# Design review: a nanobody against a putative bacterial nucleotidyltransferase

A histidine, the only one in the target sequence, sat in a loop just past the end of a helix. Together with a second loop and a second helix, these formed the site on a putative bacterial nucleotidyltransferase against which a nanobody was modelled. All structures and binding effects here were computed, not measured, and may be mistaken.

Target sequence: MLSKKLQGEIVNRIVDAIHPLKIILFGSYAYGNPAPDSDIDLVVVTETALPKRQTSVALWNLLGSIPLPKDIIVASREEFDFYSQEAGSVMRTANEKGVVIYAR

Starting nanobody: QVQLQESGGGLVQAGGSLRLSCAASGSIFRIVIWGWYRQAPGKEREFVAAILSRGIILYADSVKGRFTISRDNAKNTVYLQMNSLKPEDTAVYYCAVEVPGRRSGQYWGQGTQVTVSS

Predicted starting complex, target first:
Amino acid sequence: MLSKKLQGEIVNRIVDAIHPLKIILFGSYAYGNPAPDSDIDLVVVTETALPKRQTSVALWNLLGSIPLPKDIIVASREEFDFYSQEAGSVMRTANEKGVVIYAR
Amino acid sequence: QVQLQESGGGLVQAGGSLRLSCAASGSIFRIVIWGWYRQAPGKEREFVAAILSRGIILYADSVKGRFTISRDNAKNTVYLQMNSLKPEDTAVYYCAVEVPGRRSGQYWGQGTQVTVSS
């Protein structure tokens, strides 16, 4: 579980930079028991398609002062809707078990 | 609420250059994303370039090194300088912007045709 202060900082930085539709926290920080080396797992859903790798790297750098490892998945609305129905996908796990920490 | 006007499209030979412009007008407080997208006949619209907040600039791999996105905040205008044009760059180019707010404010221009002949 992330502190409210840290979660708010993550949300504010991402929202200010790319104005996403939704941010979902998943993995051990959402529904597990995080260890000190656990990743903060995020899905960031955008209105239109952006280049996934470059956008993930940009967001990863934006959060660089936060001293926890991070795994950031970027998807358009269309990609998220499609893959959230795909059995075994990370998107489905995030959609079903994750915590929406921002939505507009 | 926001109107976008694109210009600069046309016909050009391979290897040539064009500069697209997109001017935003209306009730604009802040634009958080300026983007260019394109759609060739029979293909899905694809990302070309964007300027995000905090000066983050993104390019599609297919145009990196040949295209340059820039903006002039005083004119509320974004530009796409397209150099070393190839026939596969032929498409309708669309300007899009996102504005902050409770209502998801993505606005699109009507598109400008770019045709690159061999």

Numbering is sequential along each chain and follows no antibody scheme. At the start, the binder's CDR1 and CDR2 met the target from Asp16 to His19, and CDR2 also reached Pro51, Gln54 and Ala58. The framework lay along the target's Thr48 to Pro51, while CDR3 touched its His19, Glu47, Thr48 and Arg104. Every mutation was in the binder, and each design was made from and compared with the baseline, the best design up to that point.

## Design 1

L58F, in CDR2, came out behind in the prediction. The binder's Leu58 had rested on the target's Pro51 and Gln54, and the phenyl ring also covered Leu50, Thr55 and Ala58. Elsewhere, however, the binder lost packing from Tyr37 to the target's Thr48 and from Arg54 to Leu62, as well as the backbone hydrogen bond from Ser53 to Ala17. Accommodating the ring may have cost more than it returned, and the baseline stayed.

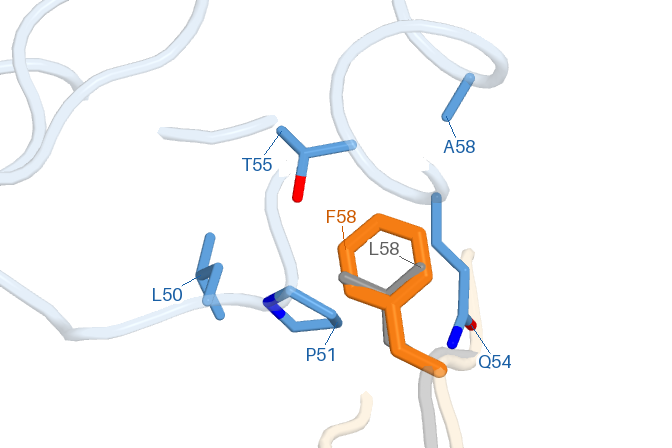
L58F beside the target's Leu50, Pro51, Gln54, Thr55 and Ala58, with the old side chain gray, the new one orange and target residues blue. The close-ups each come from a single predicted structure, whose polar contacts are dashed; the discussion ignores those that don't recur across predictions.

## Design 2

L52W+S53I+I56V, all in CDR2, was a far poorer predicted binder and could not be placed reliably on the target. In the baseline, the binder's Leu52 packed against the target's Ile18, Ser53 hydrogen-bonded to the backbone of Asp16 and Ala17, and Ile56 leaned on Ala58. A bulky tryptophan, a lost hydroxyl or a shorter side chain could each have disturbed this fit, but their effects could not be separated.

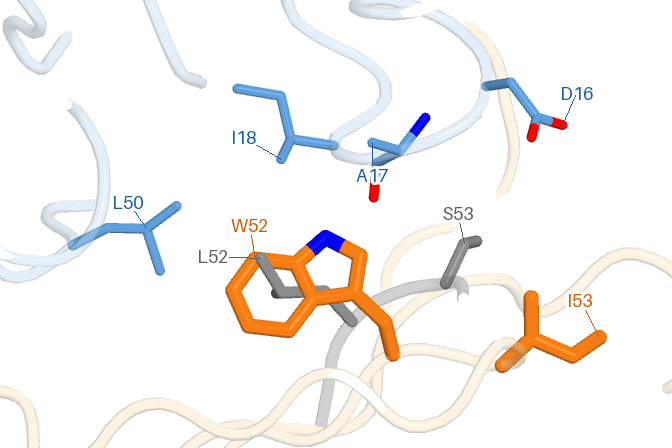
L52W and S53I laid onto the earlier design's pose, near the target's Asp16, Ala17, Ile18 and Leu50.

## Design 3

P100S+Q106L, in CDR3, came out ahead in the prediction. Binder position 100 only grazed the target's His19, whether as proline or serine. Gln106 had packed against the target's Glu47 and hydrogen-bonded to Thr48, whereas leucine packed against both, plausibly suiting their nonpolar carbons. Serine may also have relaxed the loop, so neither mutation earned sole credit.

The predicted gain came although the binder's Lys64 now lay near the target's like-charged Arg53, and the binder's Arg54 left the target's Leu62. Both mutations entered the baseline.

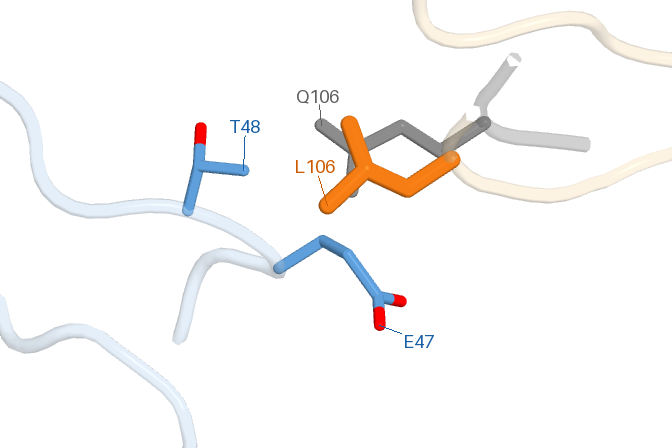
Q106L next to the target's Glu47 and Thr48.

## Design 4

With I56L, in CDR2, the design fell far behind in the prediction. Isoleucine had packed against the target's Ala58, which leucine hardly reached. The two side chains are the same size but branch at different carbons, so shape probably mattered. The binder's Lys64 moved away from the target's Arg53, yet that did not compensate, and Ile56 was retained.

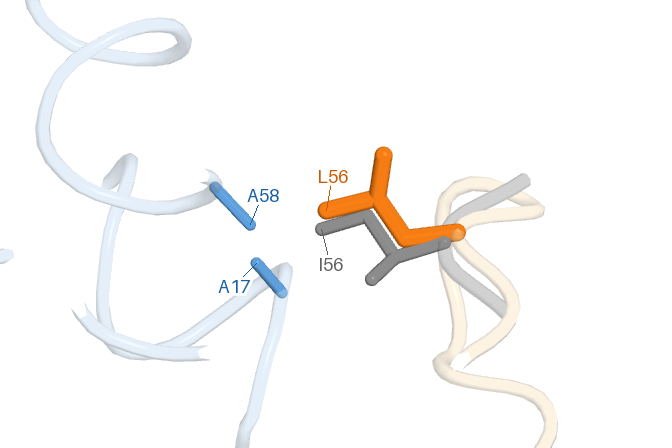
I56L with the target's Ala17 and Ala58.

## Design 5

L52R+Y59E+S100A, spanning CDR2 and CDR3, gave a much poorer predicted binder with no dependable pose. Arginine put a charge where the binder's Leu52 had met the target's nonpolar Ile18, making it a reasonable but unproven suspect. The binder's Tyr59 had bonded to the target's Gln54 through its backbone, and Ser100 had only brushed His19. None of the three mutations was kept.

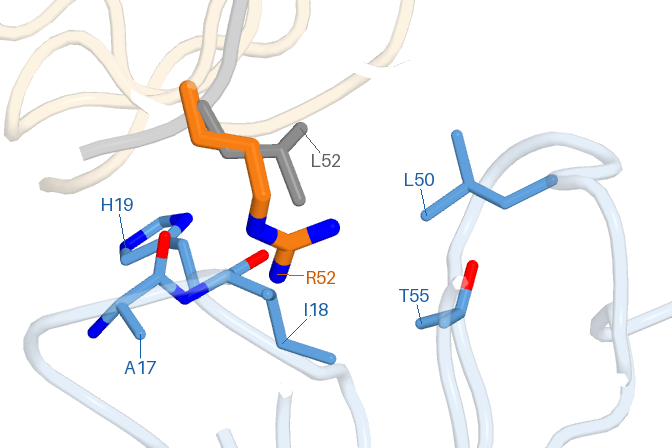
L52R laid onto the earlier design's pose, among the target's Ala17, Ile18, His19, Leu50 and Thr55.

## Design 6

L106G, in CDR3, was a poorer predicted binder. Without a side chain, the position lost its packing on the target's Thr48 and scarcely touched Glu47. This suggested that the leucine filled useful space, though glycine may also have loosened the loop. The baseline was unchanged.

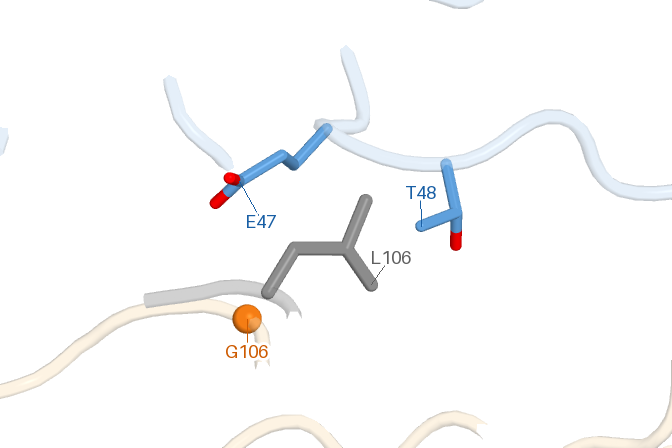
L106G beside the target's Glu47 and Thr48.

## Design 7

I56L+S100L came out behind in the prediction. The binder's Leu56 kept the packing on the target's Ala58, and Leu100 settled against His19, which serine had only skimmed. In the framework, the binder's Asp61 gained a salt bridge to the target's Arg53 and a hydrogen bond to Gln54, while Lys64 drew away from that arginine.

These favorable-looking contacts did not explain the loss. It was smaller than with I56L alone, hinting that S100L helped, but the pair was not adopted.

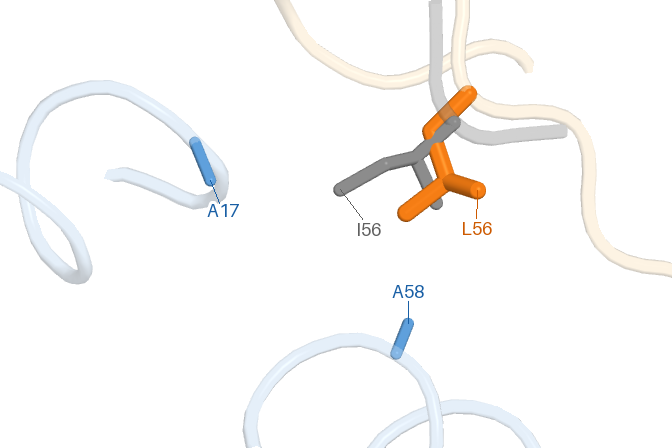
I56L shown with the target's Ala17 and Ala58.

## Design 8

A50S+Y59H+L106I made a poorer predicted binder. Binder position 50, in CDR2, had no lasting target contact in either form. His59 preserved the backbone hydrogen bond to the target's Gln54, and Ile106 packed on Glu47 and Thr48 as leucine had. The binder's Lys64 again left the target's Arg53. Nothing in these contacts accounted for the result, and the baseline stood.

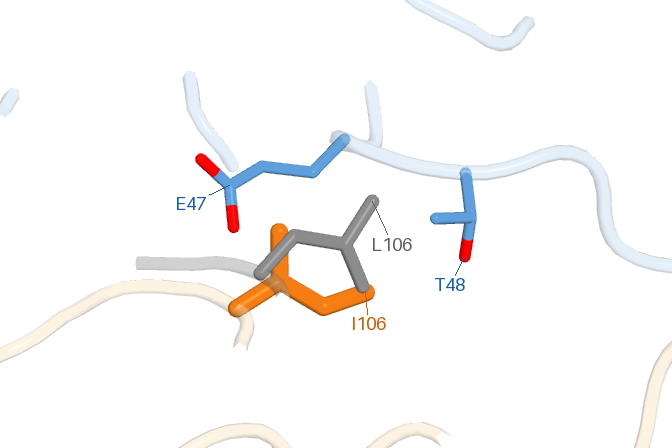
L106I against the target's Glu47 and Thr48.

## Design 9

R54S, in CDR2, came out about level in the prediction. The binder's Arg54 had formed a salt bridge with the target's Asp16 and packed on Ala17. Serine gave up the bridge, kept the packing and hydrogen-bonded to the Ala17 backbone, while the neighboring Ser53 lost its hold on both target residues. The salt bridge therefore seemed replaceable, but the baseline kept arginine.

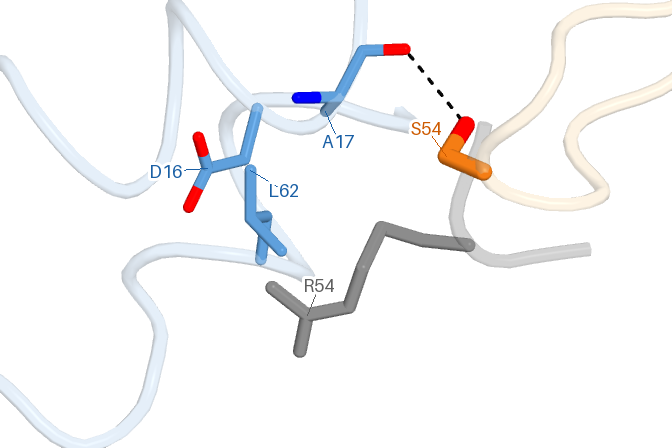
R54S near the target's Asp16, Ala17 and Leu62.

## Design 10

L106K landed behind the baseline in the prediction and was dropped. Lysine still packed on the target's Glu47 and Thr48, and the binder's Lys64 moved clear of the target's Arg53. However, the new amine formed no salt bridge with Glu47. Partly shielding a charge from water without pairing it may have been the cost.

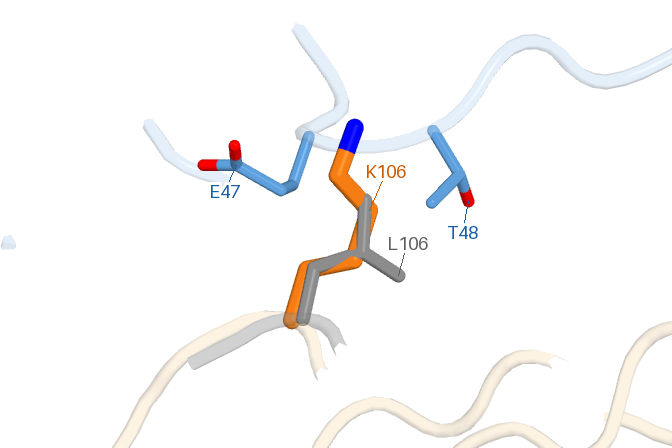
L106K alongside the target's Glu47 and Thr48.

## Design 11

R54S+L58F+S100L was a better predicted binder. The binder's Ser54 traded the salt bridge with the target's Asp16 for a hydrogen bond to the Ala17 backbone. Phe58 extended leucine's footprint on the target's Pro51 and Gln54 to Leu50, Thr55 and Ala58. Leu100 packed against the target's Arg104, whose long carbon stem can suit a nonpolar partner.

Nearby, the binder's Ser53 exchanged its backbone partners for a hydrogen bond to the target's His19, Ile56 packed on Ala17, and Phe47 lost Leu50. R54S alone had been neutral and L58F unfavorable on an earlier baseline, so the gain may have needed S100L or the combination. All three were carried forward.

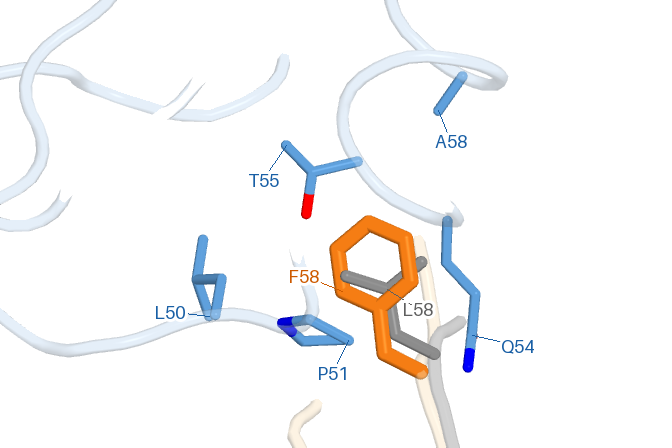
L58F among the target's Leu50, Pro51, Gln54, Thr55 and Ala58.

## Design 12

F58S dropped far behind in the prediction, leaving no trustworthy pose. The ring had covered the largely nonpolar surface running from the target's Leu50 and Pro51 to Ala58. A small polar serine presumably left that surface uncovered, and Phe58 stayed.

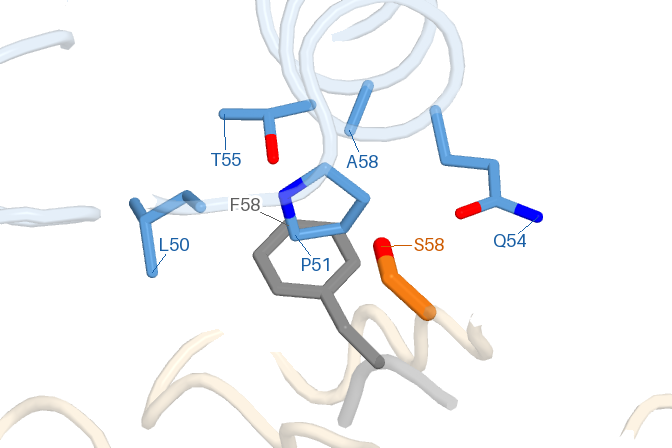
F58S with the target's Leu50, Pro51, Gln54, Thr55 and Ala58.

## Design 13

I56L+F58L+V99T proved a poorer predicted binder. Binder position 56 shifted its packing from the target's Ala17 to Ala58. Leu58 held the target's Leu50, Pro51 and Gln54 but released Thr55 and Ala58, while the binder's Phe47 regained Leu50. Position 99, in CDR3, made no persistent contact before or after. Reduced coverage of the helix was a plausible cause, though not an isolated one, and the baseline remained.

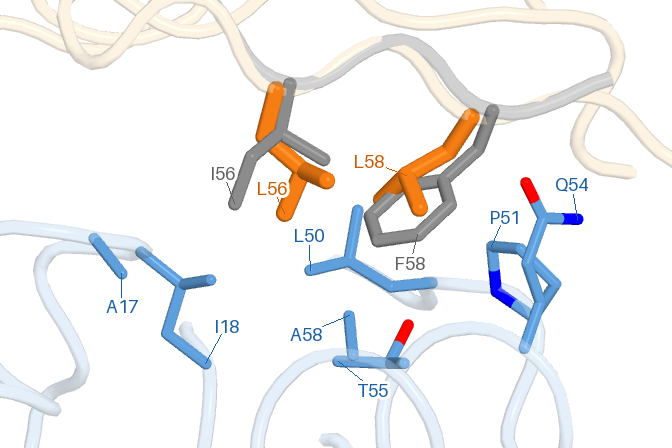
F58L and I56L near the target's Ala17, Ile18, Leu50, Pro51, Gln54, Thr55 and Ala58.

## Design 14

F58L+R103E+G105S also came out behind in the prediction and was set aside. Leu58 again fell short of the target's Thr55 and Ala58, and the binder's Phe47 again picked up Leu50. Neither CDR3 position, 103 or 105, touched the target consistently, although the mutations could have altered the loop's charge and shape. Sharing F58L with the previous design strengthened the inference that this baseline benefited from the ring.

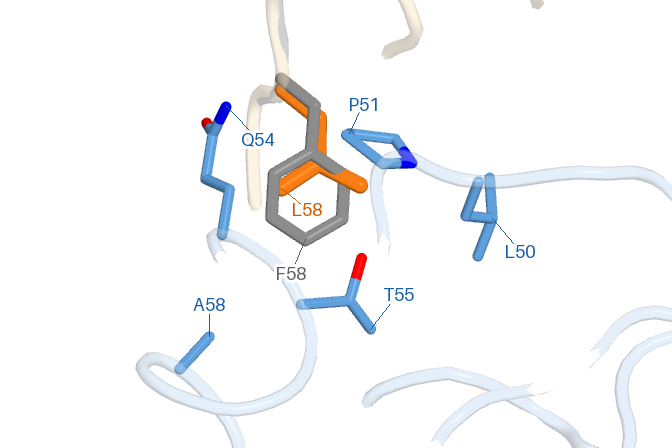
F58L beside the target's Leu50, Pro51, Gln54, Thr55 and Ala58.

## Design 15

S54T was a far poorer predicted binder. Threonine kept serine's packing and hydrogen bond at the target's Ala17, but the binder's Ile56 lost contact with that alanine. Since the larger arginine had been tolerated earlier, branching next to the backbone seemed a likelier problem than size. The contacts did not fully explain so large a drop, and Ser54 was kept.

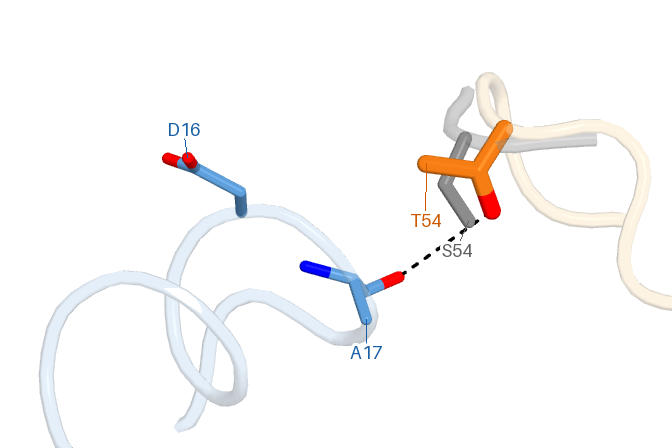
S54T next to the target's Asp16 and Ala17.

## Design 16

I56L came out ahead in the prediction and joined the baseline. Leucine packed on the target's Ala17 just as isoleucine had, so the contacts offered no clear explanation. In design 4, where the same mutation lost badly, the position had packed on the target's Ala58 instead. The intervening mutations, including Ser54 and Phe58 on either side, may have created a setting better suited to leucine's shape.

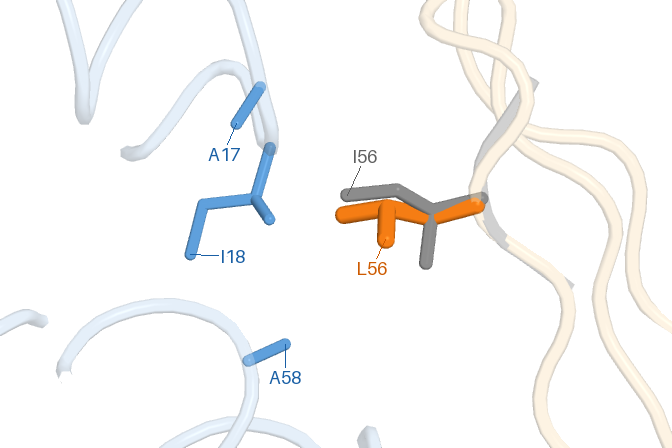
I56L with the target's Ala17, Ile18 and Ala58.

## Design 17

F58V left the design far behind in the prediction, without a credible pose. Phenylalanine had lain across the target's Pro51, Gln54, Thr55 and Ala58. Valine is also hydrophobic but was probably too short to span them, so the baseline kept the ring.

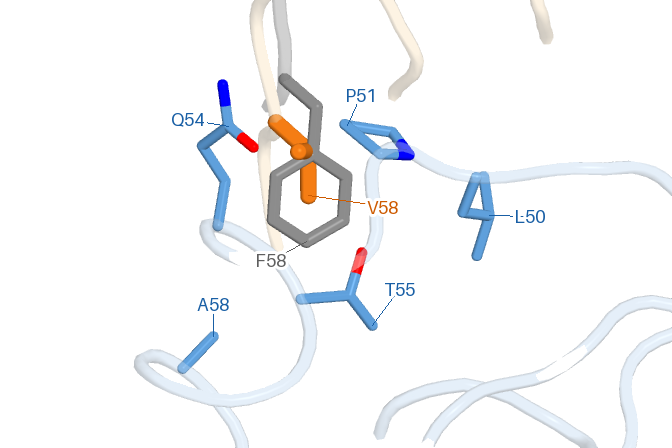
F58V near the target's Leu50, Pro51, Gln54, Thr55 and Ala58.

## The overall best design

Design 16 was the best, a far better predicted binder than the start, with a confidently modelled interface. It differed from the starting nanobody by R54S+I56L+L58F+P100L+Q106L.

Final nanobody: QVQLQESGGGLVQAGGSLRLSCAASGSIFRIVIWGWYRQAPGKEREFVAAILSSGLIFYADSVKGRFTISRDNAKNTVYLQMNSLKPEDTAVYYCAVEVLGRRSGLYWGQGTQVTVSS

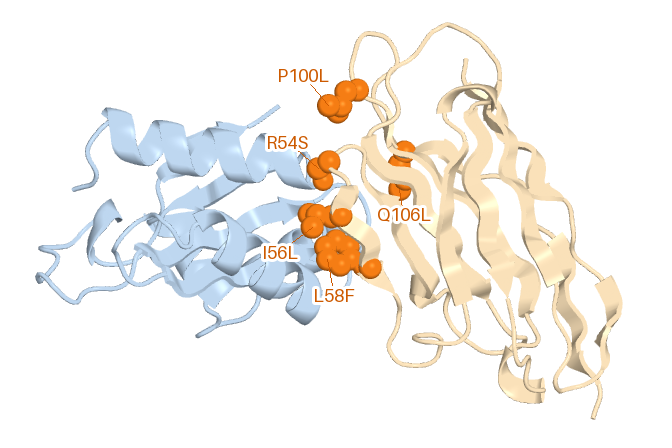
The whole final complex, with the target pale blue, the binder pale orange and side chains that differ from the start as orange spheres.

## What this target wants from a binder

The predictions favored nonpolar packing edged by small hydrogen-bonding residues. Binder position 58 needed a long hydrophobic side chain over the target's Pro51 and following helix. Phenylalanine was preferred once Ser54 and Leu100 were present, although leucine did better in the starting design. At the target's Ala17, the favored pairing was Ser54 with Leu56, and that leucine helped only on the later baseline.

In CDR3, the predictions favored Leu106 against the target's Glu47 and Thr48. The best design also set Leu100 against His19 and Arg104, though that mutation was never tested alone. Further support came from the binder's Leu52 on the target's Ile18, Ser53 bonded to His19, and the backbone of Tyr59 bonded to Gln54. Contacts from the binder's Val32 to His19, Ile33 to Thr48, Tyr37 to Ala49, Phe47 to Pro51 and Glu98 to Arg104 were present but never probed by mutation.

The predictions argued against serine or valine at binder position 58, threonine at 54, and glycine or lysine at 106. Tryptophan and arginine at 52 were suspect, but appeared only alongside other mutations. A salt bridge from position 54 to the target's Asp16 was dispensable. Above all, the predictions favored choosing positions 54, 56 and 58 together, because the preferred side chain at 56 and 58 changed with the rest of the binder.